How does a small protein grip a surface where greasy and positively charged side chains lie side by side? This site on the target, an endonuclease, mixes leucines, isoleucines and tyrosines with many lysines and arginines, mostly on helices. A binder has to cover nonpolar surface while offering partners to any polar groups it takes away from water.

Target sequence: MPSKPRRARGAAAKPAAGKIVRKAVQKLDKPIVRVTGPDHSLPTKVIQVQRRDFHATSQFRRKMAALKKLSDEGKLYKATNPVERDKNLTDGYKERIRQKIWDKYWPHDKDLANRLSERLSSYHPDHVWELQLGGPDTVDNLKLLHGRTNTDIGSQIWGQIQTLPDGTPIRIEVVD

Starting minibinder, 73 residues: MSEILEKVLKSDDETARQLVIDYVDQGGLTDEIKKVFEEFGVDEEDIEFVVMIYLGDEEFYKKFIKRLKEVIQ

Folding the sequences together gives this model.
Amino acid sequence: MPSKPRRARGAAAKPAAGKIVRKAVQKLDKPIVRVTGPDHSLPTKVIQVQRRDFHATSQFRRKMAALKKLSDEGKLYKATNPVERDKNLTDGYKERIRQKIWDKYWPHDKDLANRLSERLSSYHPDHVWELQLGGPDTVDNLKLLHGRTNTDIGSQIWGQIQTLPDGTPIRIEVVD
Amino acid sequence: MSEILEKVLKSDDETARQLVIDYVDQGGLTDEIKKVFEEFGVDEEDIEFVVMIYLGDEEFYKKFIKRLKEVIQ
Repeated sequence: MPSKPRRARGAAAKPAAGKIVRKAVQKLDKPIVRVTGPDHSLPTKVIQVQRRDFHATSQFRRKMAALKKLSDEGKLYKATNPVERDKNLTDGYKERIRQKIWDKYWPHDKDLANRLSERLSSYHPDHVWELQLGGPDTVDNLKLLHGRTNTDIGSQIWGQIQTLPDGTPIRIEVVD
Repeated sequence: MSEILEKVLKSDDETARQLVIDYVDQGGLTDEIKKVFEEFGVDEEDIEFVVMIYLGDEEFYKKFIKRLKEVIQ
């Protein structure tokens, strides 16, 4: 449908907040050679991710604790862009949760069903180990994360790694 | 009784809600917390993913925490 909003930025294929931008659904013209892990011949980049006032604080802390653990294990690296991502995986999981809410509560408590469904709309299926940091695109790597928190964390990470060579080892410091 | 459940019993309902959210968000799950979520129709596999959706609702969390305190005792 031609009514889809236009993208305002000139930076092609850049993922937003750990998500692949919709333009990446076009079939690539040539294969992309991808790194499969950290390249320890490259200097390690230390990045900082800061908690912001608009974050859902407990979810920021949960997400960053998971990333800090991976960082301490030496597993984080600058992934090859564009990251590969199956949008159906994430959208399907969120829709399954919405259907469970409706099935459980709609018959007897429509107000609750509506409130929970609306809260769910504010959350994103999030790759706990960020795709841009080498994380897998699997259900096991997904949790719901407050949408604005998710977008900001991803933007902070991207802003610090986007110009690095693929495979650059990454360490994370959390500024809480 | 586990440390998280003791803290829940000793806290007002708002603090107890936040304690449960934080505990489950970090991968924690006791039999008591699981039982109460399942009583409210949340499958075990989903609890970690939806805890903030359910316990973020101002009416639901009160029912949940009341029931959890009953189950702990």

All structures and binding outcomes here are computed, and only experiments could confirm them.

At the start, the binder's fourth helix makes most of the contacts, through Phe49, Val50, Met52, Ile53, Tyr54 and several acidic residues. Each variant is built from, and compared with, the best design so far, called the incumbent. Substitutions always refer to the binder.

## E59D

Imagine a variant that differs from the starting design only by E59D. How would its predicted affinity compare?

It is roughly unchanged. Glu59, in the binder's fifth helix, rests against target Arg115 and forms a salt bridge with it. The shorter aspartate loses both contacts and sits near the like charge of target Asp109, apparently at little cost. The starting design remains the incumbent.

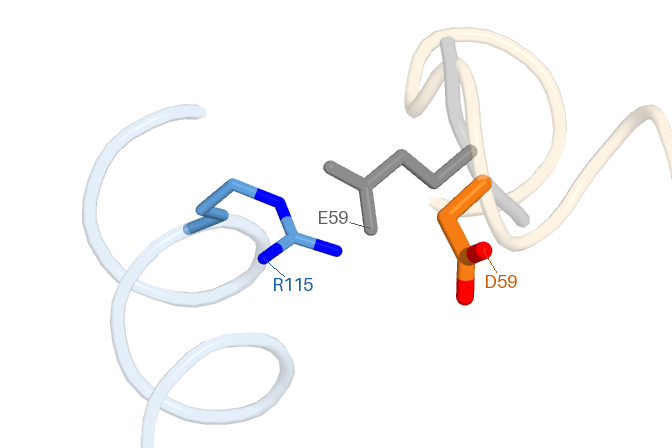
E59D beside target Arg115, with the old side chain in gray, the new one in orange and the target's residue in blue. The close-ups each come from a single predicted structure, whose polar contacts are dashed; the text counts only contacts that most of the models share.

## E59L

Is E59L expected to enhance affinity, reduce it or be neutral?

The prediction is neutral, so Glu59 stays. Leucine still touches target Arg115 but has no charge to pair with it, and binder Met52 loses contact with target Gln59. Together with the aspartate result, this suggests that the salt bridge from position 59 contributes little.

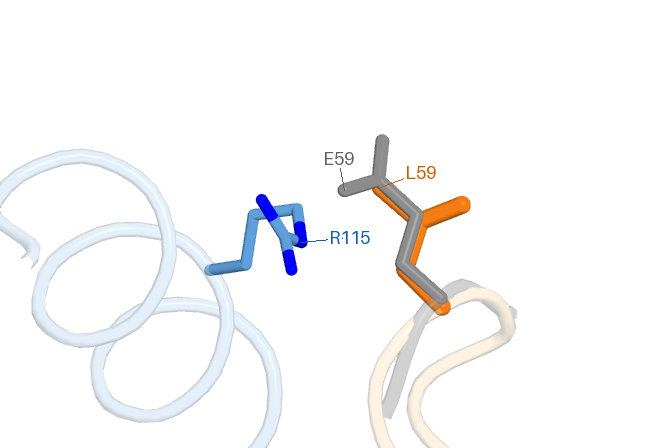
E59L next to target Arg115.

## I53W

Does the I53W variant outperform the incumbent in predicted binding?

No, it is predicted to do far worse, and it is dropped. Binder Ile53 nestles among target Leu116, Arg119, Leu120, Tyr123 and Leu144, and its backbone hydrogen bonds to Arg119. With tryptophan, the binder cannot be placed reliably. A plausible inference is that the broad indole ring does not fit the space that isoleucine fills.

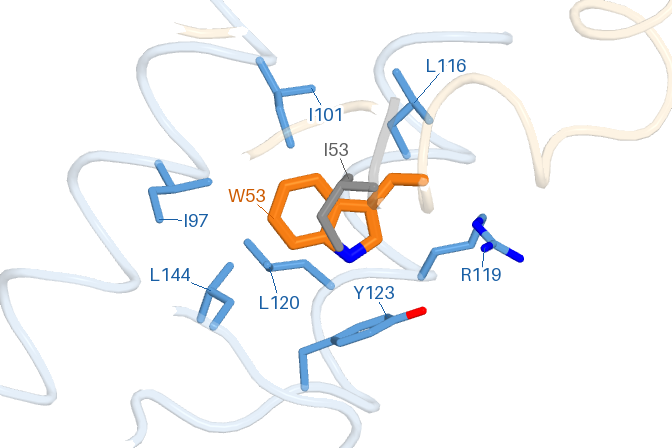
I53W among target residues including Leu116, Arg119, Leu120, Tyr123 and Leu144.

## D25Q

Suppose the only substitution is D25Q. Where does modelled affinity go?

It stays about level, and the incumbent stands. Asp25, in the binder's second helix, lies against target Arg62 and makes a backbone hydrogen bond with target Lys143. Glutamine keeps only the Arg62 contact, so neither that bond nor the negative charge seems essential in this design.

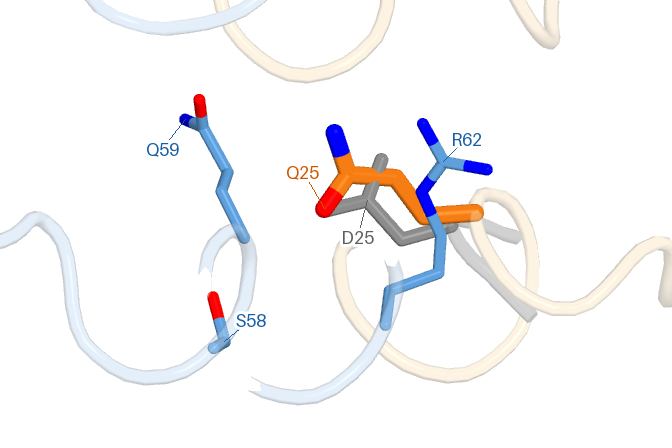
D25Q with target Ser58, Gln59 and Arg62.

## V50T

Would you class V50T as enhancing, reducing or neutral for computed affinity?

It is computed to enhance affinity and becomes the incumbent. Threonine resembles valine in shape, with a hydroxyl replacing a methyl group. Both meet target Ile97 from the fourth helix, while binder Ile53 loses its backbone hydrogen bond to target Arg119. These contacts do not explain the gain.

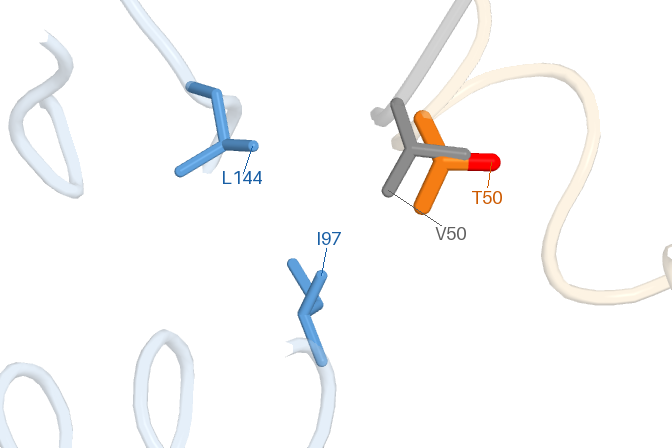
V50T near target Ile97 and Leu144.

## E48M and F60Y

Is a variant combining E48M and F60Y predicted to beat the incumbent?

No, its predicted binding is weaker, and neither substitution is kept. Glu48, in the binder's fourth helix, lies along target Lys143 and pairs with its charge, whereas methionine only grazes it. In the fifth helix, Tyr60 touches target Leu112 as Phe60 does. The lost salt bridge is the likelier cause, but the two effects cannot be separated.

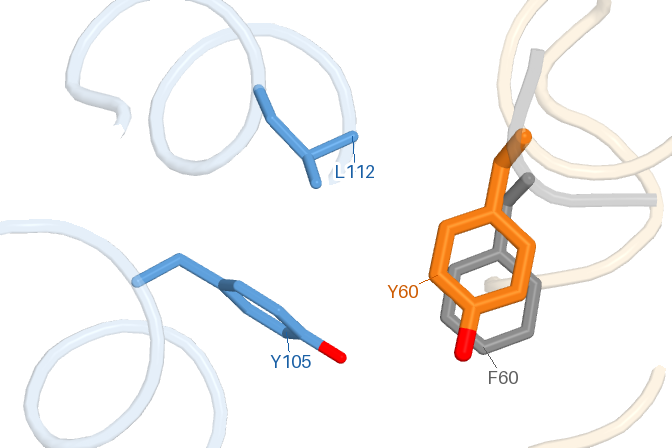
F60Y with target Tyr105 and Leu112.

## F40P and E45Q

Picture the incumbent with both F40P and E45Q. How does its expected affinity compare?

It is expected to be far lower, so the pair is discarded. In the incumbent, the backbone of Phe40 in the third helix hydrogen bonds to target Tyr105, and Glu45 in the fourth forms a salt bridge with target Lys100. The variant yields no dependable bound structure. Proline lacks an amide hydrogen and may distort the helix, while glutamine removes a charge. Either or both could be responsible.

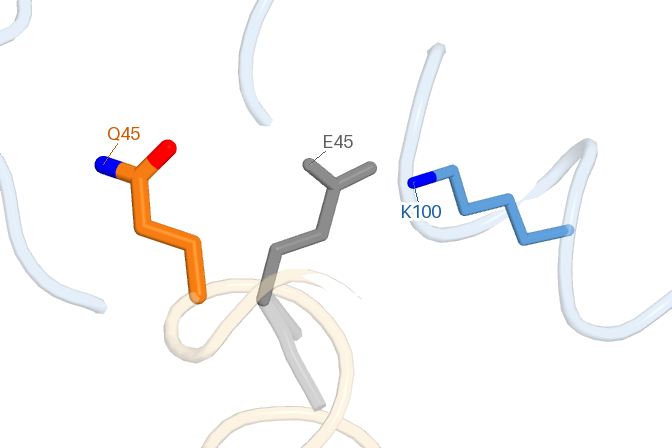
E45Q beside target Lys100, with the variant laid onto the earlier design's pose.

## I53K

Does I53K count as a predicted gain, a loss or a neutral change?

It is a large predicted loss, and Ile53 stays. Isoleucine's contacts with target Leu116, Arg119, Leu120, Tyr123 and Leu144 give way to an uncertain binding mode. Lysine would probably bury a positive charge among nonpolar groups, close to arginines. With both tryptophan and lysine faring badly, this position appears to need a compact hydrophobic side chain.

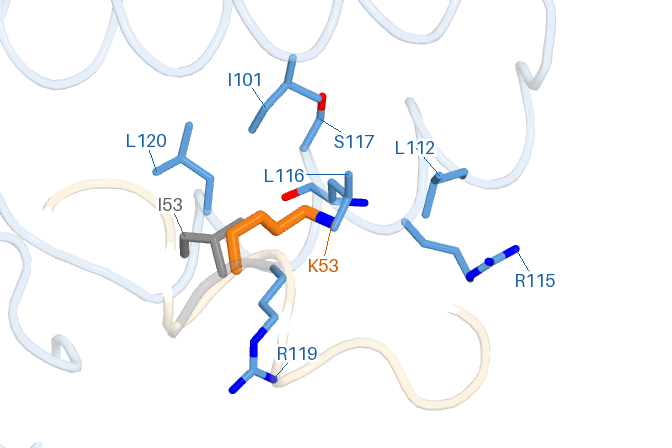
I53K, overlaid on the earlier design's pose, among target residues including Arg115, Leu116, Arg119 and Leu120.

## F49D

Is it fair to say that F49D improves on the incumbent's modelled binding?

Yes, it is predicted to bind better, and it joins V50T in the incumbent. Binder Phe49 leans on target Tyr93 and Lys143. Aspartate keeps both neighbours, also touches target Leu144, and adds hydrogen bonds to Tyr93 and the Leu144 backbone. The carboxylate seems to satisfy polar groups that a phenyl ring can only cover.

Other shifts may contribute. Binder Asp25 trades its bonds with target Lys143 for one to target Ser58. Binder Ile53 regains its backbone bond to target Arg119, binder Tyr54 gains contact with target Ile101, and binder Asp46 no longer presses against target Lys100.

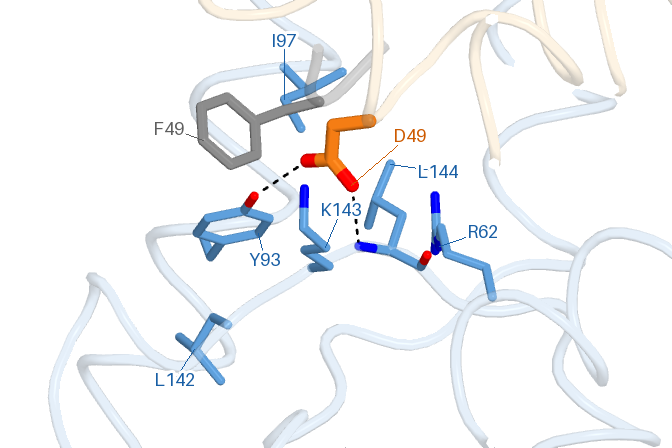
F49D with target residues including Tyr93, Leu142, Lys143 and Leu144.

## Y54F

If Y54F is the sole difference from the incumbent, what happens to computed affinity?

It remains comparable, and Tyr54 is retained. The binder's tyrosine sits against target Ile101, Tyr105 and Leu116, and phenylalanine keeps the latter two. Binder Asp25 gains a hydrogen bond to target Gln59, while binder Ile53 loses its bond to target Arg119. The hydroxyl looks dispensable.

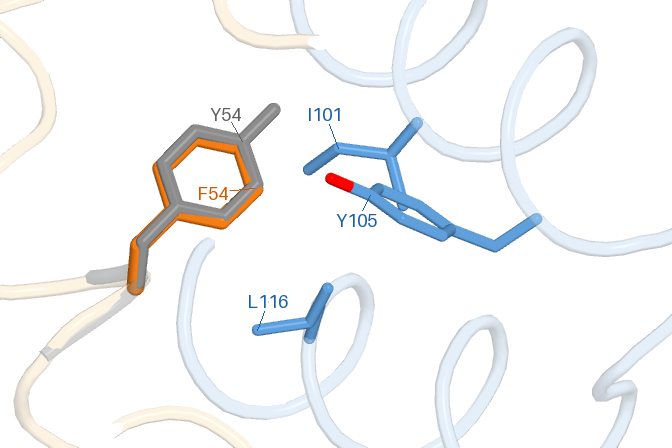
Y54F with target Ile101, Tyr105 and Leu116.

## D22H and T50L

Are D22H and T50L together predicted to help, hurt or leave affinity alone?

The pair is predicted to be neutral and is not carried forward. Position 22, in the binder's second helix, only brushes target Ser58 with either side chain. Leu50 meets target Ile97 as Thr50 does, and binder Asp49 swaps a contact with target Lys143 for one with Ile97. Unless the substitutions offset each other, position 50 does not require a hydroxyl.

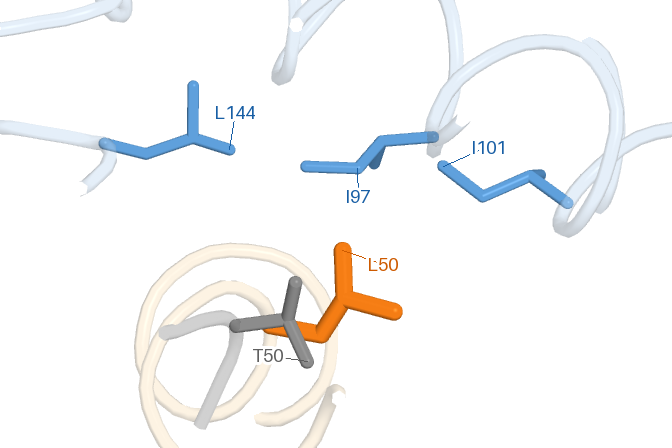
T50L near target Ile97, Ile101 and Leu144.

## D25E and M52S

Does the variant with D25E and M52S surpass the incumbent in predicted affinity?

It does, and it becomes the new incumbent. Glu25 keeps aspartate's hydrogen bond to target Ser58 and its packing against Ser58 and Arg62, loses the Arg62 salt bridge, and adds a hydrogen bond to target Gln59. Ser52 replaces methionine's packing against target Gln59 and Tyr123 with hydrogen bonds to both.

Binder Gln26 also bonds to the target's Ser58 backbone and binder Glu48 pairs with Arg62, while positions 52 and 53 lose their backbone bonds to target Arg119. The richer polar network plausibly explains the gain, though neither substitution can be credited alone.

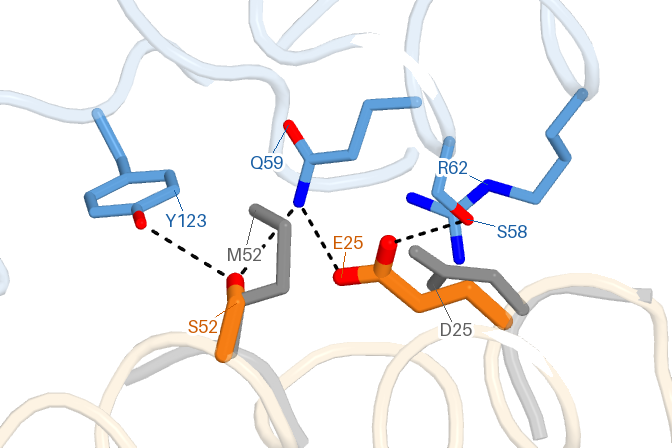
D25E and M52S with target Ser58, Gln59, Arg62 and Tyr123.

## Y54N

Consider the incumbent changed only by Y54N. Is its modelled affinity higher, lower or similar?

It is modelled as similar, so Tyr54 stays. Asparagine gives up the ring's contacts with target Ile101 and Tyr105 and scarcely reaches target Leu116. The contacts do not explain why this costs so little, but the result warns that a well-packed residue need not be essential.

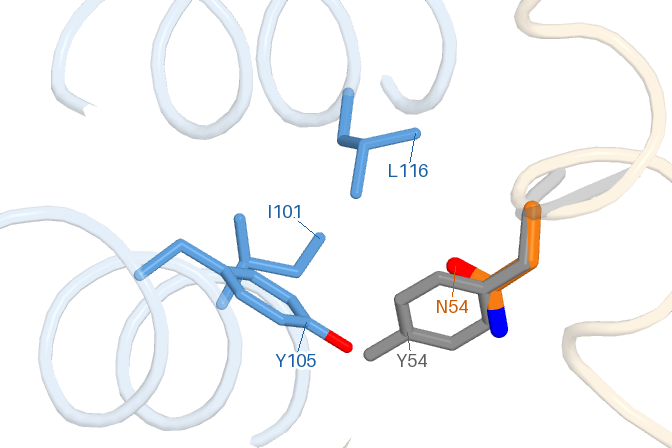
Y54N facing target Ile101, Tyr105 and Leu116.

## G56E

Which label fits the computed effect of G56E on affinity: enhancing, reducing or neutral?

Neutral fits, and the incumbent keeps Gly56. This residue in the binder's fourth helix hydrogen bonds to target Arg119 through its backbone. Glutamate preserves that bond and adds packing and a salt bridge with the same arginine. The cost of desolvating and ordering flexible charged side chains may cancel their attraction.

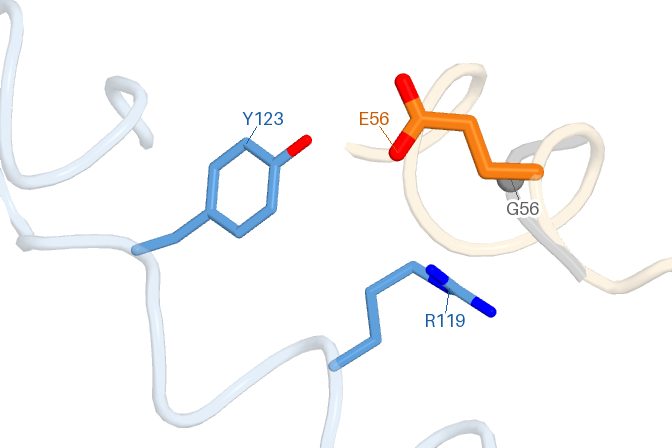
G56E with target Arg119 and Tyr123.

## D43E

Is the D43E variant expected to bind better than the incumbent?

No, its predicted binding is on par, and Asp43 remains. From a binder loop, aspartate forms salt bridges with target Lys100 and Lys104, whereas glutamate pairs only with Lys100. The Lys104 bridge therefore seems to add little.

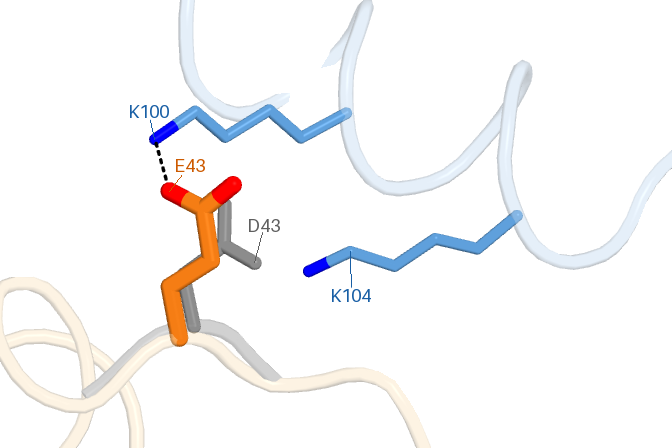
D43E beside target Lys100 and Lys104.

## What this target wants

The best design carries D25E, F49D, V50T and M52S. It is predicted to bind far better than the starting design, with a confidently modelled interface.

Final sequence: MSEILEKVLKSDDETARQLVIDYVEQGGLTDEIKKVFEEFGVDEEDIEDTVSIYLGDEEFYKKFIKRLKEVIQ

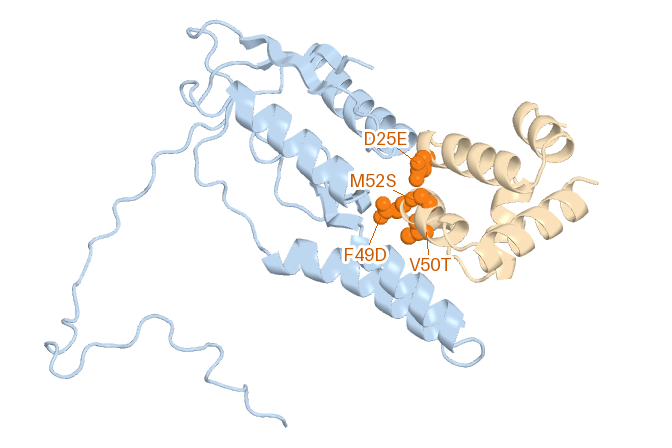
The final complex, with the target in pale blue, the binder in pale orange and the side chains that differ from the start as orange spheres.

The predictions favor a hydrophobic anchor with polar partners around it. Binder Ile53 appears to be that anchor, set against target Arg119, Leu120 and Tyr123. At position 49 they prefer aspartate to phenylalanine, with hydrogen bonds to target Tyr93 and the Leu144 backbone. Binder Glu25 and Ser52 are favored as a pair, engaging target Ser58, Gln59 and Tyr123. Threonine does better than valine at position 50, although leucine, tried alongside D22H, matches it.

Binder positions 43, 54, 56 and 59 tolerate the substitutions tried, and gaining or losing a salt bridge often changes little. The predictions argue most directly against a very bulky or positively charged side chain at position 53. They also disfavor E48M with F60Y and, strongly, F40P with E45Q. The cautious course is to keep binder Glu45 and Glu48 facing target Lys100 and Lys143, and to leave proline out of position 40.